# Fitting a minibinder to a DUF1934 protein

How can a small helical protein grip a surface where aromatic and aliphatic side chains lie among acids, polar groups and exposed backbone? Covering nonpolar atoms is generally favorable, but burying a polar group without a partner has a cost. That is the problem posed by this site on a DUF1934 domain-containing protein from Acidaminococcus.

Target sequence: MTPVKITIHSETVGAGDADPATLVAFGQLTEKDGTVYVRYDESEVTGMEGTRTTLKWTEDTLTVIRHGRYEHRQQYERGRNSSFQYRTPYFTVPMTVFTRELAISRRDRAWQLRVFFDLEMDSQPNGSIRLQIEIEEEEKRGHEESTGGGRSRRRPEGH

Starting binder, 91 residues: GVDERIYRRLREAGISEERARELVRRSRRVREEFSITEERLRRTGMFYVFLIFAARTRSAEEFLAEVDRGENFGHNPELRFALRLMYDRLA

The predicted pose of the binder on its target:
């Protein structure tokens, strides 16, 4: 597992004058068989404290999996619908997302996930959400990558 | 029951008797549609916060402004849309 910083920028479209929001979280990244997994604990900032979120992606699919106080699986694939039960501590409502845009890219030690999707709840269109998710690998403290030099240990805090 | 518990919580928050009774009545449909069970009401106070915000605001715009402050529901866009839908169904 690789420690990562997760930055999520979100905007709502068609639901009033909401300001864009930005969340920062810290978690672990794992790659297996061409699939990338990032897992982090939600906080009071998102109102989902007590929930663990897994971001799971391939080249063409992103899935958000929530376990704990929130329980749901929300899949994005360009041009496709995904329907599920949106289970929260307070209520459960059927939800469908339609993925208009999905772009997944990697540069250096970071991933960028962009998704723009429409959503409806209880068969009612609600609006759209644009997410930009940045996953940045933190500098390592000289584990497997720093076998002989010792130079990578000069910055052990990984800022 | 559930209705009396909701009524009491609204009254403790300063909502008038008449308004509290009306919201209790309207909340029944919302609770059924969104599977808001007695167990969920006992485990979390968030539906009471939702009703208090709805009682204190005069429009969906004002209601969403309270949600957007992030103090009670955090910053969760899907929840924001769900809360807006619940507000519309409550009206």
């Amino acid at each position: 597992m690789t420690p990562v910083k997760i930055t999520i920028h979100s905007e709502t479209v068609g639901a009033g004058d909401a300001d864009p929001a930005t969340l920062v979280a810290f978690g672990q990244l794992t790659e297996k068989d061409g699939t990338v997994y990032v897992r982090y604990d939600e906080s009071e900032v998102t109102g989902m404290e007590g929930t663990r979120t897994t971001l799971k992606w391939t080249e063409d699919t992103l899935t958000v999996i929530r376990h704990g106080r929130y329980e749901h699986r929300q899949q994005y694939e360009r041009g496709r619908n995904s329907s599920f039960q949106y289970r929260t501590p307070y209520f459960t409502v059927p939800m469908t997302v339609f993925t208009r845009e999905l772009a997944i890219s990697r540069r250096d030690r970071a991933w960028q996930l962009r998704v723009f999707f429409d959503l409806e709840m209880d068969s009612q269109p609600n609006g759209s959400i644009r997410l930009q998710i940045e996953i940045e690998e933190e500098e390592k403290r000289g584990h497997e990558e720093s076998t002989g030099g010792g130079r990578s240990r000069r910055r052990p805090e990984g800022h | 029951g559930v209705d009396e518990r909701i009524y009491r919580r609204l009254r403790e928050a300063g909502i008038s008797e008449e308004r509290a009774r009306e919201l209790v009545r309207r909340s029944r449909r919302v609770r059924e549609e969104f599977s808001i069970t007695e167990e969920r009401l006992r485990r979390t106070g968030m539906f009471y916060v939702f009703l208090i915000f709805a009682a204190r605001t005069r429009s969906a715009e004002e209601f969403l402004a309270e949600v957007d402050r992030g103090e009670n529901f955090g910053h969760n866009p899907e929840l924001r849309f769900a809360l807006r839908l619940m507000y519309d169904r409550l009206a």

All structures and effects on binding described here are computed, and none is measured. Each design edits the working design, meaning the best so far, and is compared with it.

## 1. What does p.Glu78Leu do in the binder's helix 6?

It is predicted to weaken binding, so the starting binder remains the working design. Glu78 hydrogen-bonds to target Gln74 and packs against target Tyr86, Met95 and Ile129. Leucine keeps Tyr86 and Met95 and trades Ile129 for Leu119, but cannot form the hydrogen bond. In this setting, the new packing apparently fails to repay that loss.

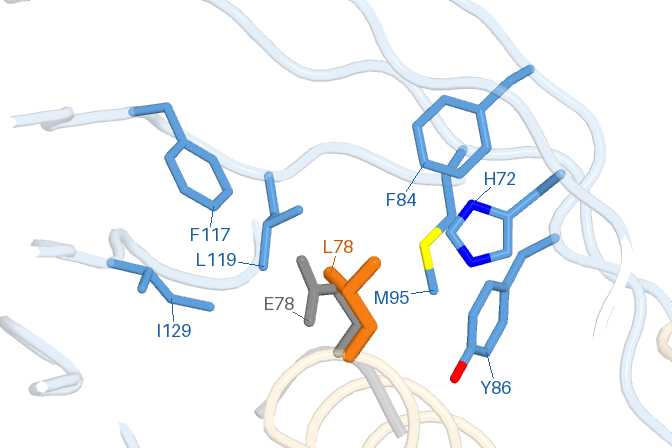
p.Glu78Leu with target Tyr86, Met95, Leu119 and Ile129; in close-ups, the old side chain is gray, the new one orange and the target's residues blue. Throughout, dashed lines are the polar contacts of just the one model drawn; the text goes by what most predictions agree on, which may be fewer bonds.

## 2. How does p.Ala82Leu, one turn along, affect binding?

Predicted binding weakens, and alanine stays. Ala82 sits against target Phe91 and Met121, and leucine also reaches target Tyr86 and Val93. However, hydrogen bonds disappear between binder Arg40 and the target's Thr88 backbone, and between the binder's Leu79 backbone and target Tyr86. The extra bulk may push neighboring groups out of alignment.

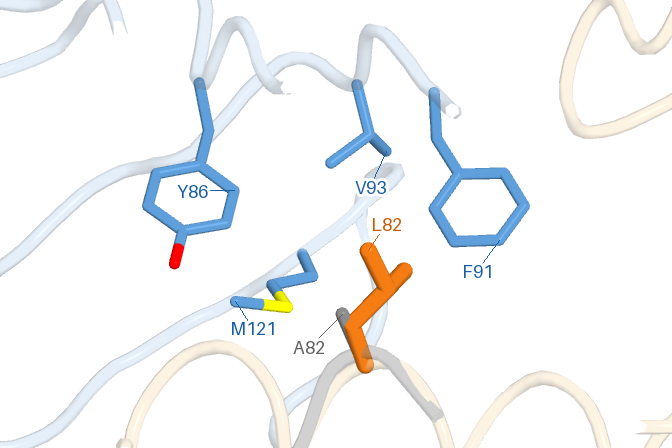
p.Ala82Leu with target Tyr86, Phe91, Val93 and Met121.

## 3. What follows from the loop edits p.Ile36Phe and p.Phe73Asn?

Together they are predicted to weaken binding, and neither is kept. Ile36 touches target Phe91, and phenylalanine adds target Tyr90. Phe73 grazes target Thr46 and Gly47, whereas asparagine finds no stable partner. Binder His75 gains packing but loses its backbone hydrogen bond to target Val45, and binder Arg40 loses its bond to target Thr88. These losses may matter, but cannot be assigned to either edit.

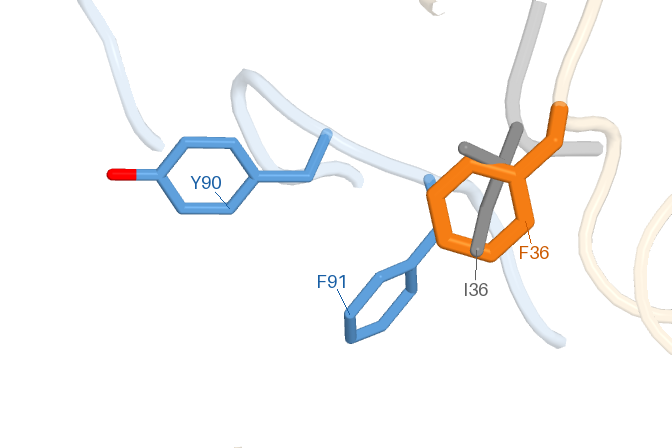
p.Ile36Phe with target Tyr90 and Phe91.

## 4. What happens with p.Leu85His in helix 6?

This edit is predicted to strengthen binding and enters the working design. Leu85 packs against target Met121 and Gln124, while histidine retains only Met121. Binder Glu78 meanwhile gains packing with target Gln74 and Leu119. The local contacts do not explain the improvement well, although a polar ring could suit the neighborhood of target Asp122.

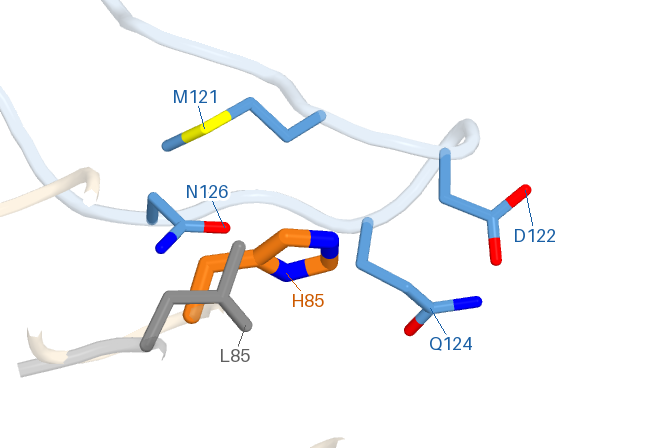
p.Leu85His with target Met121, Asp122, Gln124 and Asn126.

## 5. How does the site respond to p.Glu78Trp?

Modelled binding weakens sharply, so glutamate stays. Tryptophan keeps target Tyr86 and Leu119 and reaches target Phe117 and Leu131, but gives up Met95 and the hydrogen bond to Gln74. Binder His75 also loses contact with target Ala21. The large, rigid ring may fit only by disturbing its surroundings.

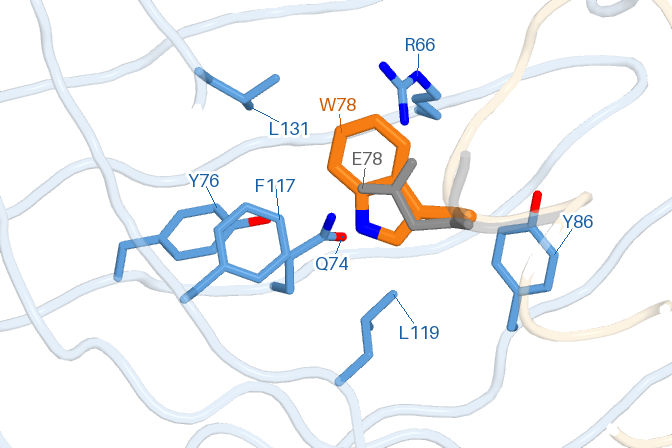
p.Glu78Trp with target Gln74, Tyr86, Phe117, Leu119 and Leu131.

## 6. What is the effect of p.Met86Gln in helix 6?

The edit is predicted to weaken binding greatly and is dropped. Binder Met86 lies against target Phe91; with glutamine, the binder cannot be placed reliably on the target. The side chains are similar in length, which suggests that a polar amide is a poor substitute for a nonpolar thioether beside this ring.

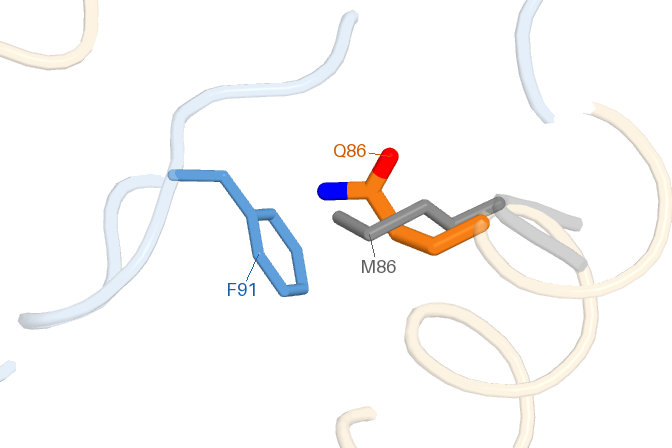
p.Met86Gln with target Phe91.

## 7. Where does p.Met46Ile in helix 4 lead?

It leads to much weaker predicted binding, and methionine is retained. Binder Met46 packs against target Tyr90 and Phe91, but the variant has no dependable docked arrangement. Both side chains are hydrophobic, so shape is a plausible cause: isoleucine is shorter and branches near the backbone, where flexible methionine can bend around rings.

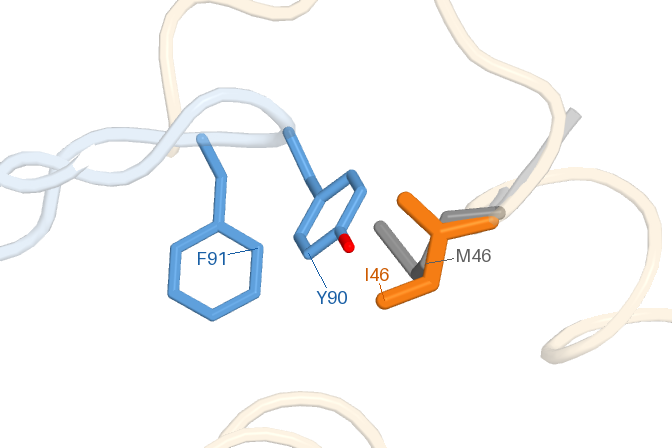
p.Met46Ile, overlaid on the working design's pose, with target Tyr90 and Phe91.

## 8. What do p.Ile36Gln and p.Phe73Gln do in the loops?

The pair is predicted to weaken binding severely and is discarded. Beforehand, Ile36 contacts target Phe91 and Phe73 brushes target Thr46 and Gly47; afterward, the binder's placement is too uncertain to read contacts. Polar replacements could spoil the interface or the binder's own packing, and the two edits cannot be separated.

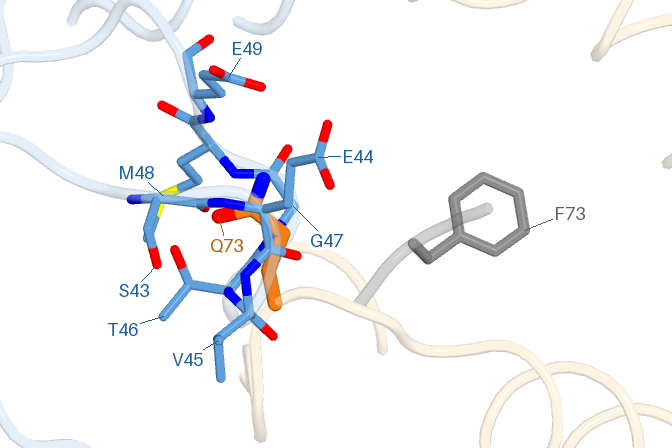
p.Phe73Gln, overlaid on the working design's pose, with target Val45, Thr46, Gly47 and Met48.

## 9. How does p.Glu33Val in helix 2 fare?

Predicted binding strengthens, and valine joins His85 in the working design. Glu33 makes only glancing contact with target Thr92 and, in the starting complex, lies near the like charge of target Asp122. Valine packs against Asp122, while binder Ser35 gains packing and a hydrogen bond to the Thr92 backbone. Relief of repulsion plausibly outweighs the loss of binder Arg40's bond to target Thr88.

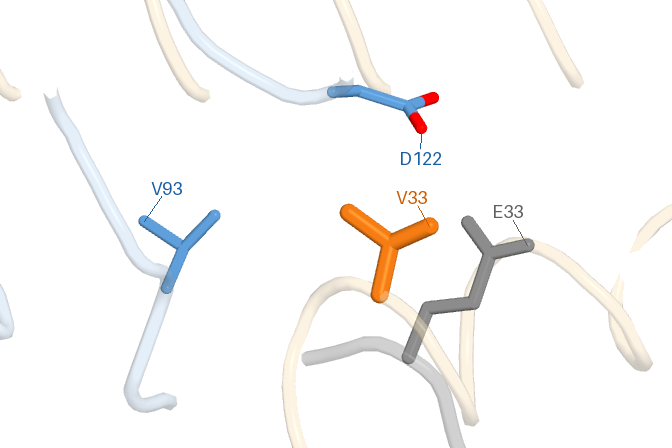
p.Glu33Val with target Val93 and Asp122.

## 10. What comes of p.Phe50Trp in helix 4?

A large weakening of binding is predicted, so phenylalanine stays. Phe50 packs against target Tyr90 and Phe91, whereas tryptophan holds no lasting target contact. The salt bridge from binder Arg29 to target Asp122 also goes, as do hydrogen bonds from binder Ser35 and Phe73 to the target backbone. Such scattered losses suggest that the larger ring shifts the binder.

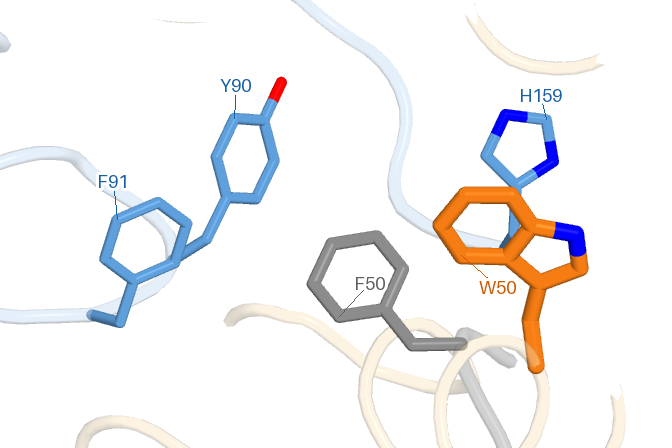
p.Phe50Trp with target Tyr90 and Phe91.

## 11. What do p.Phe81Met and p.His85Tyr do together in helix 6?

They leave predicted binding about the same and are not adopted. Methionine keeps Phe81's contacts with target Thr12, Leu119, Asn126, Gly127 and Ile129, adding Ser128 and a hydrogen bond from its backbone to Asn126. His85 by now hydrogen-bonds to target Asp122; tyrosine preserves that bond and the Met121 contact but loses Gln124. Each replacement seems to do its predecessor's job, though opposing effects could cancel.

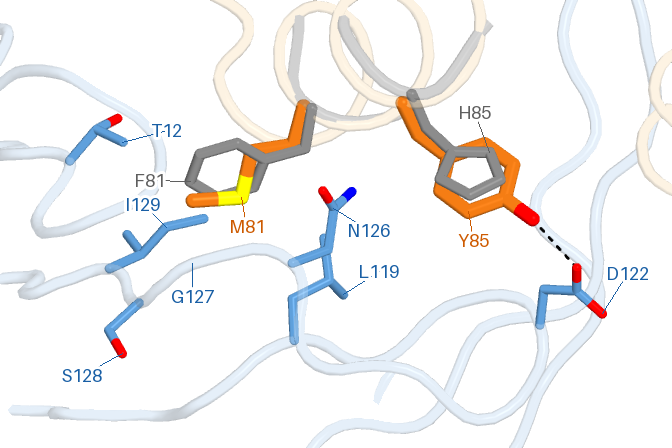
p.Phe81Met and p.His85Tyr with target Thr12, Leu119, Asp122, Asn126 and Ile129.

## 12. How does p.Arg80Tyr in helix 6 compare?

Predicted binding hardly changes, and arginine stays. Arg80 has no persistent partner here, while tyrosine rests against target Asp17 and Ala18. That gain may be offset elsewhere: binder Phe73 loses its Tyr90 contact and backbone bond to Gly47 on the target, and binder His75 loses its bond to target Ser10.

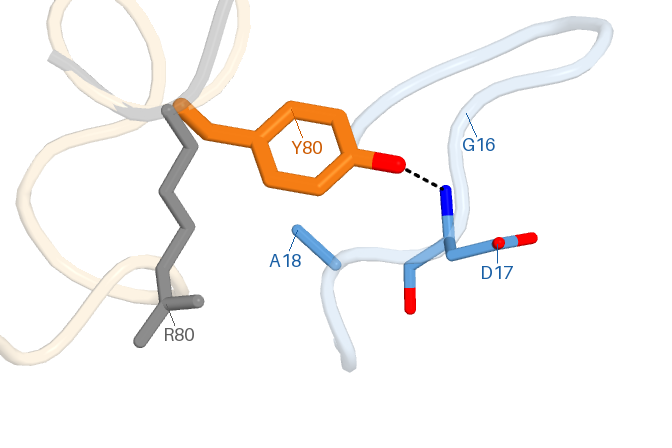
p.Arg80Tyr with target Gly16, Asp17 and Ala18.

## 13. What does p.Arg40Thr change in helix 3?

It makes little difference to predicted binding and is not carried forward. Arg40 hydrogen-bonds to the backbone of target Pro89 and packs against target Tyr90 and Phe91. The shorter threonine only skims Tyr90. The contacts do not explain this tolerance; perhaps a flexible arginine pays in lost freedom for much of what it gains.

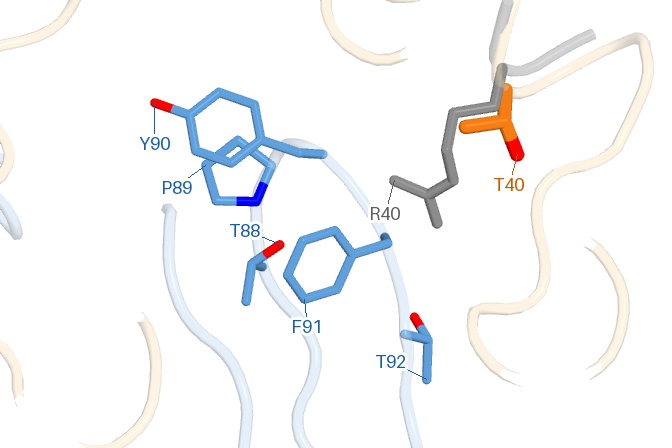
p.Arg40Thr with target Pro89, Tyr90 and Phe91.

## 14. What results from p.Glu71Leu in helix 5 with p.Glu78Leu in helix 6?

The pair is predicted to strengthen binding, and both edits enter the working design. Glu71 has no regular target partner, whereas Leu71 packs against target Tyr90, which binder Phe73 now leaves. Leu78 gives up the hydrogen bond to target Gln74, keeps target Tyr86 and Met95, and adds target Phe84. Better nonpolar coverage may explain the gain. Alone, p.Glu78Leu is unfavorable in design 1, but the background has since changed, so neither edit can take sole credit.

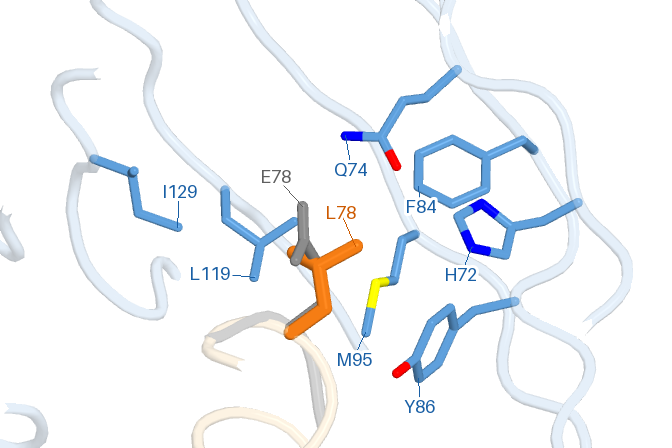
p.Glu78Leu with target Gln74, Phe84, Tyr86 and Met95.

## 15. What is the outcome of p.Arg84Leu in helix 6?

Predicted binding is essentially unchanged, and the working design stands. Arg84 only just reaches target Asp17, and leucine is similarly tenuous against target Ala15. Although binder Pro77 gains contact with target Thr12, position 84 appears too peripheral to matter much.

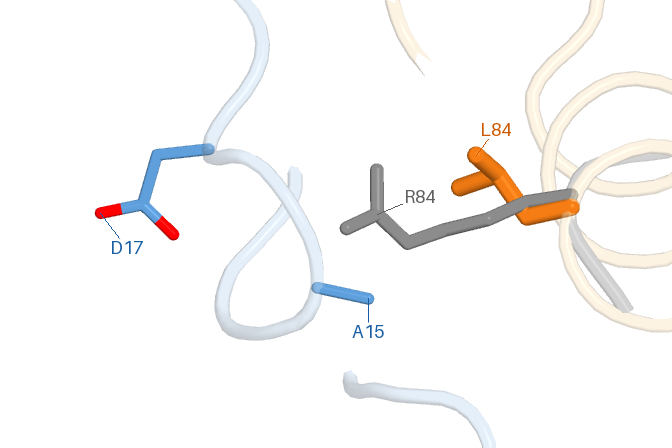
p.Arg84Leu with target Ala15 and Asp17.

## What this target wants from a binder

The best overall is design 14, carrying p.Glu33Val, p.Glu71Leu, p.Glu78Leu and p.Leu85His. Its interface is modelled with confidence, and its predicted binding is much stronger than the starting binder's.

Final sequence: GVDERIYRRLREAGISEERARELVRRSRRVREVFSITEERLRRTGMFYVFLIFAARTRSAEEFLAEVDRGLNFGHNPLLRFALRHMYDRLA

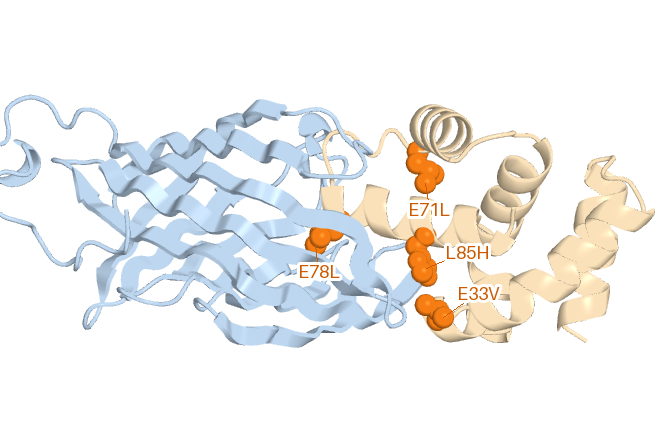
The whole final complex, with the target pale blue, the binder pale orange and side chains that differ from the start as orange spheres.

The predictions favor close nonpolar packing around target Tyr90 and Phe91, supplied by binder Phe34, Ile36, Met46, Phe50, Leu71, Leu79, Leu83 and Met86. Fit matters here: they favor flexible methionine at 46 and 86, phenylalanine at 50 and small alanine at 82. Along helix 6, binder Phe81 covers target Leu119 and Ile129, while Leu78 meets target Phe84, Tyr86 and Met95, though leucine there is favored only in the design that also has Leu71.

Around target Asp122, the predictions favor uncharged valine at binder position 33 and a hydrogen-bond donor at 85, alongside salt bridges from binder Arg29 and Arg89. Hydrogen bonds from binder Phe34, Ser35 and His75 to the target backbone also look worth preserving. Binder positions 40, 80 and 84 tolerate the replacements tried.

The predictions argue against tryptophan at 50 or 78, leucine at 82, isoleucine at 46, glutamine at 86, an acid at 33, and changing 36 and 73 together in either way tried. New contacts are not enough if the surrounding interface suffers.